Researcher: The target is a DUF2267 domain-containing protein from Actinomycetes: MRQTHPPDFEHAIHSANIWLKAVCEALGTEDRHLAHRVLRTWLHTLRDRVTVDVAAHFAAQLPELLRGAYYDGWNPSTVPVKYDREAYVNRFVQEAKVSAEDVPRIVPAVTAVVRAHVSPGQLESALEQLPHDIRTLLLQPTTA

The starting nanobody is this: EVQLVESGGGLVQAGGSLRLSCVASGITISGRAMAWYRQPPGNERDWVATIVSGSTSYADSVKGRFTVSRDNAKNTLYLQMNSLEPEDTATYYCWDFRSGIWGQGTLVTVSS

Predicted structure:
């Protein structure tokens, strides 16, 4: 019996794996668990800093499995969460289990992957709601 | 040591074309996430194009005019720039996300 789940589930898995492979390439790692933690943290920090409407419009661009991860633990009554740059970096350190000195390289790398897979208008709408110093961290790669 | 060296910049008339090259040493560019950025005079570096996992993406201002590609045999990333406009005037930089390094840049000047 070949058919064990709907074809949409197979497509969702494939689509999520395309993104994870791209994150692995951008980070220079074969550790898919790290890539997933980094991508998940990137998605959660963006989701939490923007308004509900912008968060929902952006989520529509995600593959279904990553959209589920994006919404996991979301409390829309508390957003936008007004974290600053230091808190943003600390959240990556704690949730993605990366060093703070790597964040300025890692975060723009994930942004590059996201840009390759979503419509530019939806990403730009979300980025416009970020404070300048956090937006710069997402967009302007620096050496660690 | 990892190095990225951009070349191919110069003065070109509006409507013209240039191809920029970024030759890598100390790394193999095949399968790597890489990007082109540009810095207009007196401004911050702006994203131009990315190539990652076989996908390419472009800033709206260059979409349809610029193409990023790579030649694995020459270990070189390219930016083909067509239909150049004066606002494309900038120093163009190559970036490797894995190593976290920039090239030195190549200046493109587009005259009207």
């Amino acid at each position: 019996m070949r058919q064990t789940h709907p074809p949409d589930f197979e497509h969702a898995i494939h689509s999520a794996n395309i993104w994870l492979k791209a994150v692995c390439e951008a980070l220079g790692t074969e550790d898919r668990h790290l890539a997933h933690r980094v991508l998940r943290t990137w998605l959660h920090t963006l989701r939490d800093r923007v308004t509900v409407d912008v968060a929902a419009h952006f989520a529509a661009q995600l593959p279904e499995l990553l959209r589920g991860a994006y919404y996991d633990g979301w409390n829309p009554s508390t957003v936008p969460v007004k974290y600053d740059r230091e808190a943003y970096v600390n959240r990556f350190v704690q949730e993605a289990k990366v060093s703070a000195e790597d964040v300025p390289r890692i975060v723009p790398a994930v942004t590059a992957v996201v840009r390759a897979h979503v419509s530019p208008g939806q990403l730009e709408s979300a980025l416009e709601q970020l404070p300048h110093d956090i937006r710069t961290l997402l967009l302007q790669p620096t050496t660690a | 040591e990892v190095q990225l060296v951009e070349s191919g910049g110069g003065l070109v008339q509006a409507g013209g074309s240039l191809r920029l090259s970024c030759v890598a040493s100390g790394i193999t560019i095949s399968g790597r996430a890489m990007a082109w950025y540009r810095q207009p005079p007196g401004n911050e570096r702006d994203w131009v194009a990315t190539i990652v996992s076989g996908s390419t993406s472009y800033a709206d201002s260059v979409k349809g005019r610029f193409t990023v590609s790579r030649d694995n045999a020459k270990n070189t990333l390219y930016l083909q720039m067509n239909s150049l406009e004066p606002e494309d005037t900038a120093t163009y930089y190559c970036w490797d996300f894995r190593s976290g390094i920039w090239g030195q840049g190549t200046l493109v000047t587009v005259s009207s």

Where does it sit?

Modeller: Against target helices around Ala22–Ala26 and Pro108–His117, and the tail around Pro141. Numbering is sequential along each chain, with no antibody scheme. All structures and binding outcomes here are computed rather than measured.

Researcher: The first round is F97Y, in CDR3. What happens?

Modeller: Predicted affinity is essentially unchanged, so the start remains the template, our best design so far. Either ring rests on the target's Pro108, Ala109 and Ala112, and the added hydroxyl finds no hydrogen-bond partner.

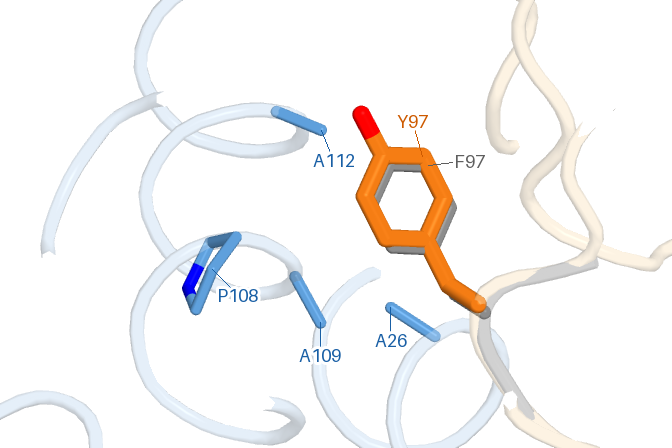
F97Y near target Pro108, Ala109 and Ala112, with the old side chain gray, the new one orange and target residues blue. Each close-up shows one of several predicted models, with close polar atoms joined by dashes; the description keeps to bonds found in a majority of the models.

Researcher: And W95L, also in CDR3?

Modeller: It ranks worse. Tryptophan covers the target's Pro141 and Thr142, while leucine reaches only Pro141, and the binder's Tyr37 loses that proline. New hydrogen bonds elsewhere apparently cannot replace a flat ring against proline.

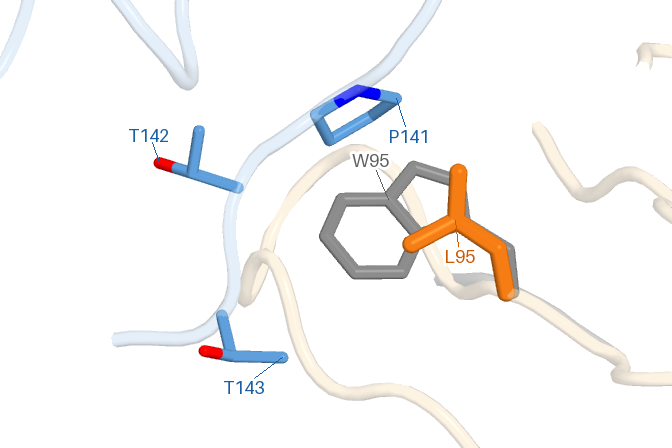
W95L beside target Pro141, Thr142 and Thr143.

Researcher: What about F97W?

Modeller: It is predicted to bind more weakly. The larger ring adds contacts with the target's Ala26 and Pro141, but the backbone hydrogen bond to target Arg105 disappears. The extra bulk may disturb how the loop sits.

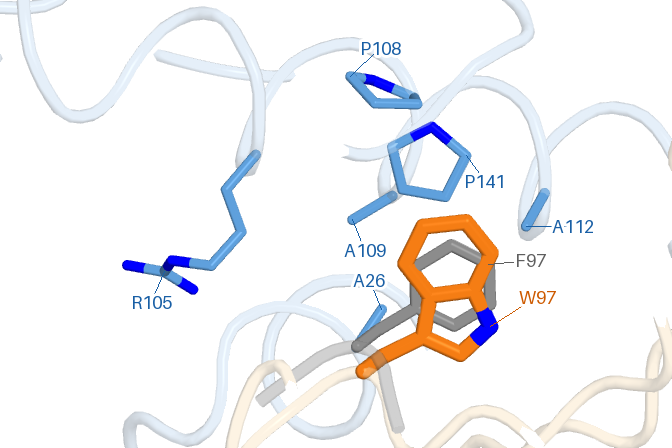
F97W among target Ala26, Arg105, Pro108 and Pro141.

Researcher: How does G100A, further along CDR3, fare?

Modeller: It comes out ahead in the prediction and becomes the template. Glycine only grazes the target's Arg105 and Thr143, whereas alanine settles against Arg105. Its methyl adds nonpolar surface and may also steady the loop.

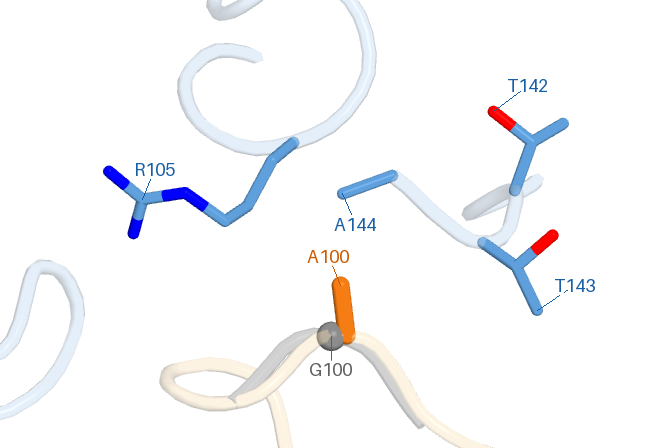
G100A with target Arg105 and Thr143.

Researcher: And S53Y, in CDR2?

Modeller: Predicted affinity is higher, so it joins G100A in the template. Serine touches the target's Ala22 and hydrogen-bonds to Glu25. Tyrosine gives up that bonding but spreads across Lys21, Ala22 and Glu25, whose carbon atoms plausibly suit a broad ring. The binder's Arg32 also gains contact with target Glu25, and its Thr50 with target Ala112.

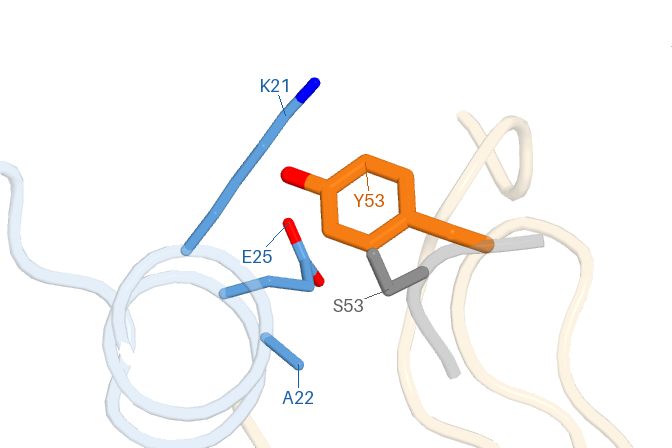
S53Y alongside target Lys21, Ala22 and Glu25.

Researcher: What does S57G do in that same loop?

Modeller: It ranks better and is carried forward too. Serine hydrogen-bonds to the backbone of target Arg115, while glycine hardly meets Arg115 or Ala116. The binder's Ala100 leaves target Arg105, but its Val52 gains target Glu25 and its Asp60 gains target Pro120. Removing the side chain perhaps lets the surrounding surface seat better.

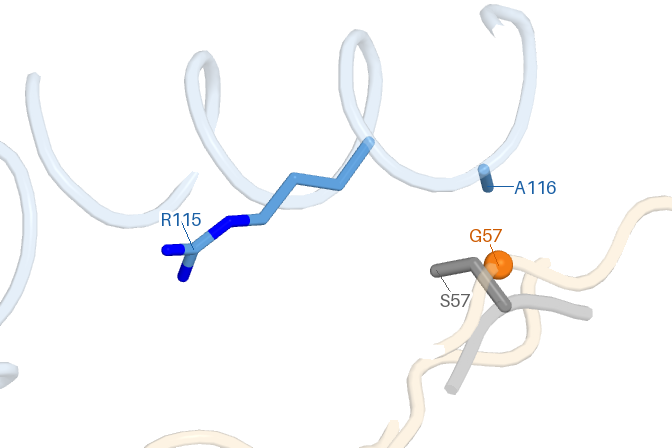
S57G opposite target Arg115 and Ala116.

Researcher: How about A33S, in CDR1?

Modeller: It falls far behind in the prediction. Serine keeps alanine's contact with target Ala26 and its backbone hydrogen bond to Glu25, even adding another bond to Glu25. Those contacts don't explain the drop, though burying a hydroxyl could be costly.

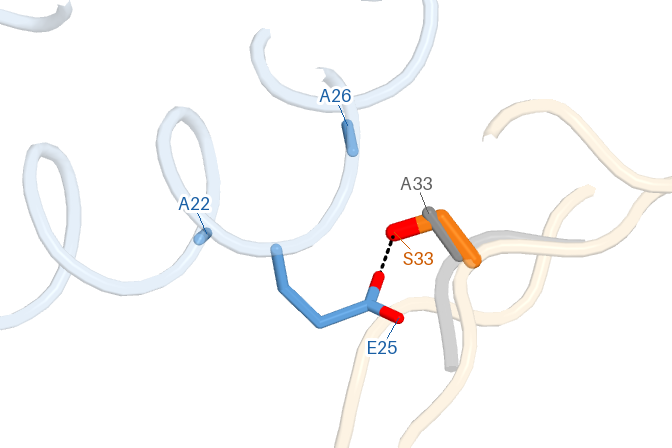
A33S next to target Glu25 and Ala26.

Researcher: And A33E?

Modeller: It ranks far worse, with no reliable bound arrangement to inspect. Glutamate would presumably crowd the target's Ala26, where alanine fits, and bring a negative charge close to Glu25.

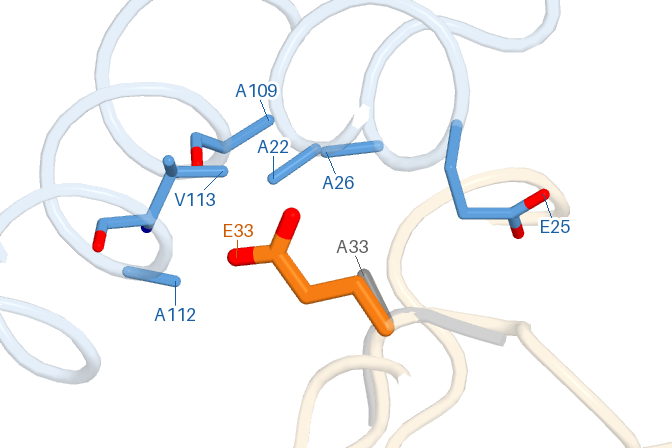
A33E overlaid on the template's pose, near target Ala22, Glu25 and Ala26.

Researcher: What comes of G57Q?

Modeller: Predicted affinity is much lower. Unlike glycine, glutamine hydrogen-bonds to the backbone of target Arg115 and Val118 and lies against Arg115, Ala116 and Pro120. However, the binder's Ala33 loses its hydrogen bond to target Glu25, and Val52 and Asp60 lose their recently gained contacts. Local gains seem to displace the wider interface.

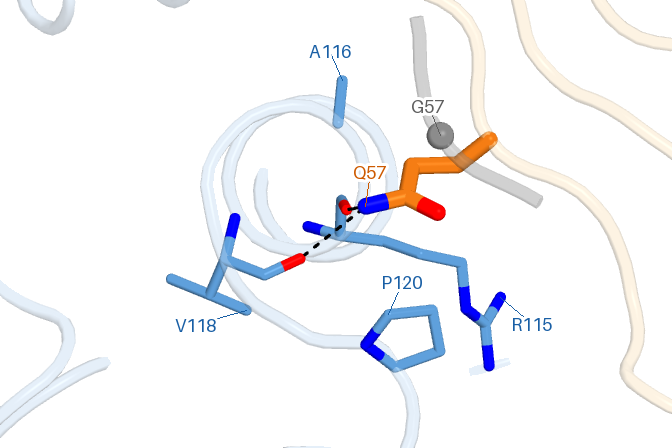
G57Q with target Arg115, Ala116, Val118 and Pro120.

Researcher: And the nonpolar replacement G57I?

Modeller: This is also predicted to bind far more weakly. Isoleucine presses on the target's Arg115 and Ala116, while the binder's Arg32 and Ala33 lose their links to target Glu25, and its Thr50 leaves target Ala112. That suggests a problem of size rather than polarity.

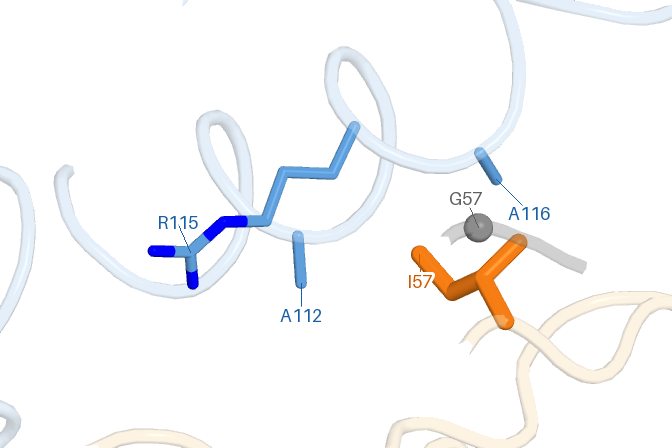
G57I facing target Ala112, Arg115 and Ala116.

Researcher: Where does G31V, in CDR1, land?

Modeller: Behind the template in the prediction. Both residues merely brush target Glu25, but with valine the neighbouring binder residues Arg32 and Ala33 lose their hold on it. The loop may need glycine's backbone freedom.

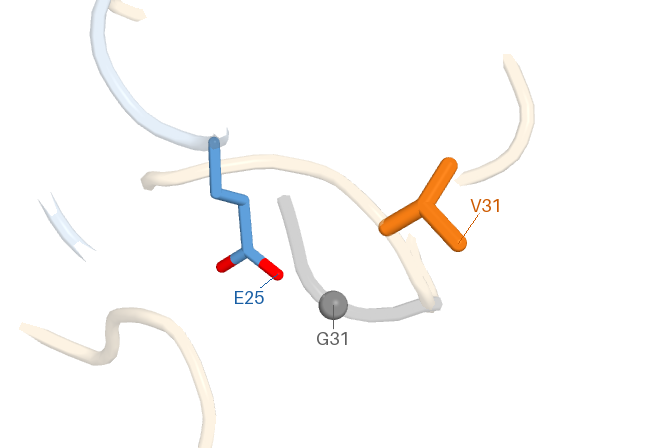
G31V near target Glu25, with the old binder overlaid on the new pose.

Researcher: What about G57H?

Modeller: It ranks much worse. Histidine rests on target Arg115 and Ala116 and restores the bond to Arg115's backbone, yet the binder's Arg32, Ala33 and Thr50 lose the same contacts as with isoleucine. Again, the side chain appears to act as a wedge.

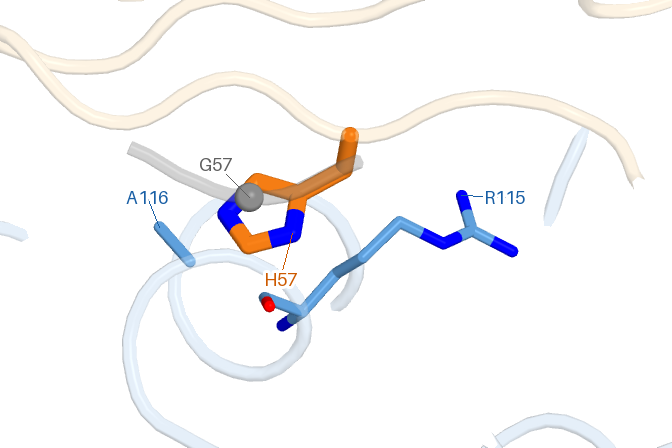
G57H beside target Arg115 and Ala116.

Researcher: And T50K, in CDR2?

Modeller: Predicted affinity is far lower, and no dependable pose emerges. Threonine sits against target Ala112, where a long, charged lysine probably lacks both room and an acidic partner.

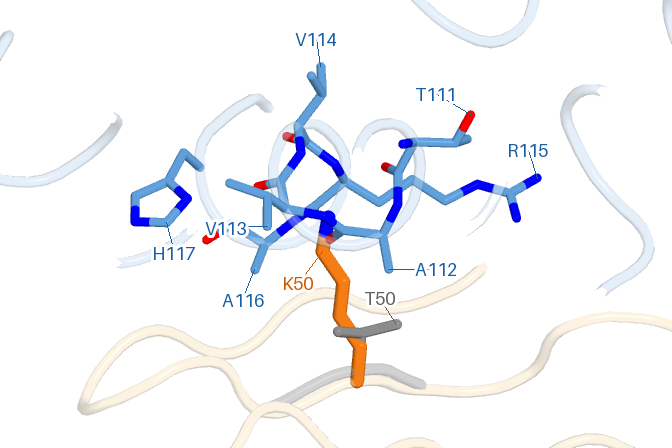
T50K superimposed on the template's pose, by target Ala112, Arg115 and Ala116.

Researcher: How does W95Y compare?

Modeller: It ranks about level, so tryptophan stays. Tryptophan now spans target Pro141 through Thr143, while tyrosine keeps only Pro141. Leucine kept that contact too but ranked worse on an earlier template, so an aromatic ring may matter more than reach.

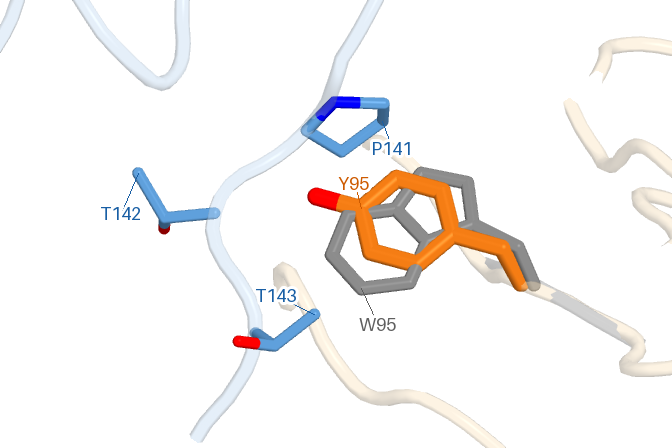
W95Y with target Pro141, Thr142 and Thr143.

Researcher: What happens with F97D?

Modeller: It comes out far behind in the prediction, without a trustworthy pose. Phenylalanine covers the target's nonpolar Pro108, Ala109 and Ala112. Aspartate would likely leave that patch poorly filled while burying an unpaired charge.

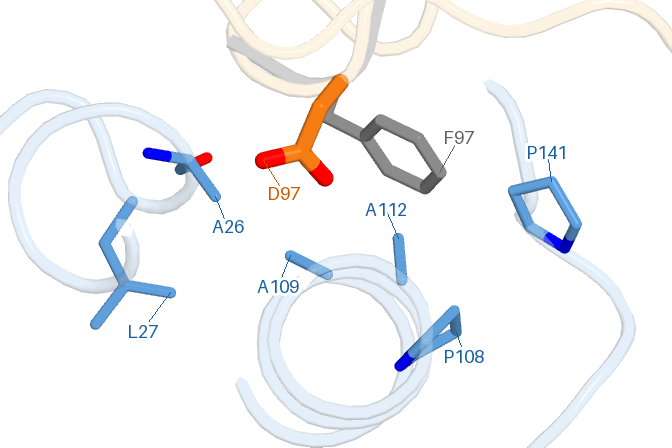
F97D placed on the template's pose, near target Pro108, Ala109 and Ala112.

Researcher: And F97Y on the current template?

Modeller: Once more, predicted affinity hardly moves, and phenylalanine stays. Tyrosine covers the same target patch. The binder's Ala33 loses its hydrogen bond to target Glu25 here too, so that loss alone probably doesn't explain the earlier drops.

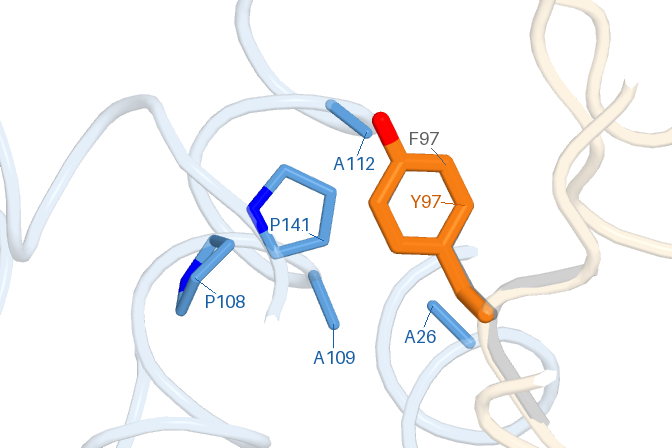
F97Y against target Pro108, Ala109 and Ala112.

Researcher: What about A100S?

Modeller: The prediction is roughly a tie, and alanine stays. In this template it touches target Thr143 and Ala144, while serine keeps only Thr143. Either small side chain seems acceptable.

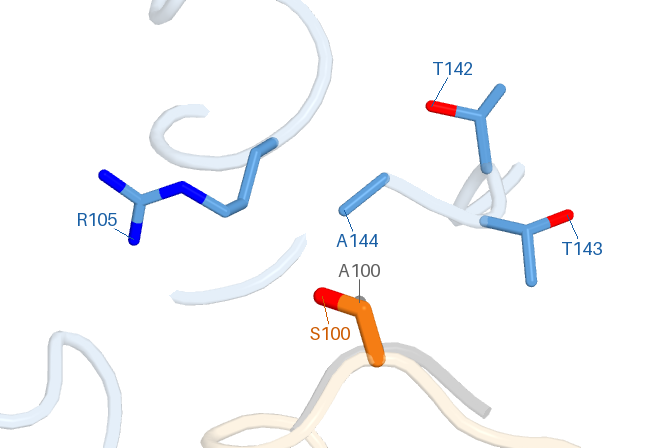
A100S near target Thr143 and Ala144.

Researcher: Which design is best overall?

Modeller: The one carrying S53Y/S57G/G100A, which ranks far better than the start and has a confidently predicted interface: EVQLVESGGGLVQAGGSLRLSCVASGITISGRAMAWYRQPPGNERDWVATIVYGSTGYADSVKGRFTVSRDNAKNTLYLQMNSLEPEDTATYYCWDFRSAIWGQGTLVTVSS

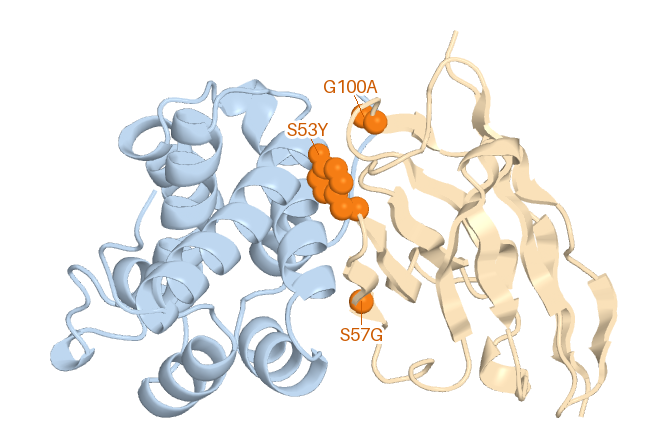
The whole final complex, with the target pale blue, the binder pale orange and the side chains changed from the start as orange spheres.

Researcher: So what does this target want from a binder?

Modeller: The predictions favor aromatic rings at three binder positions: Tyr53 over target Lys21, Ala22 and Glu25; phenylalanine or tyrosine at 97 over Pro108, Ala109 and Ala112; and tryptophan or tyrosine at 95 against Pro141. In the final model, the binder's Tyr37 and Trp102 also flank that proline, and its Arg98 forms a salt bridge with target Glu25, though these positions are untested.

Elsewhere on the binder, the predictions favor small residues: glycine at 31 and 57, alanine at 33, threonine at 50, and alanine or serine at 100. They argue against charged replacements at 33, 50 and 97, serine at 33, valine at 31, leucine at 95, tryptophan at 97, and bulk at 57, even when it brings new hydrogen bonds.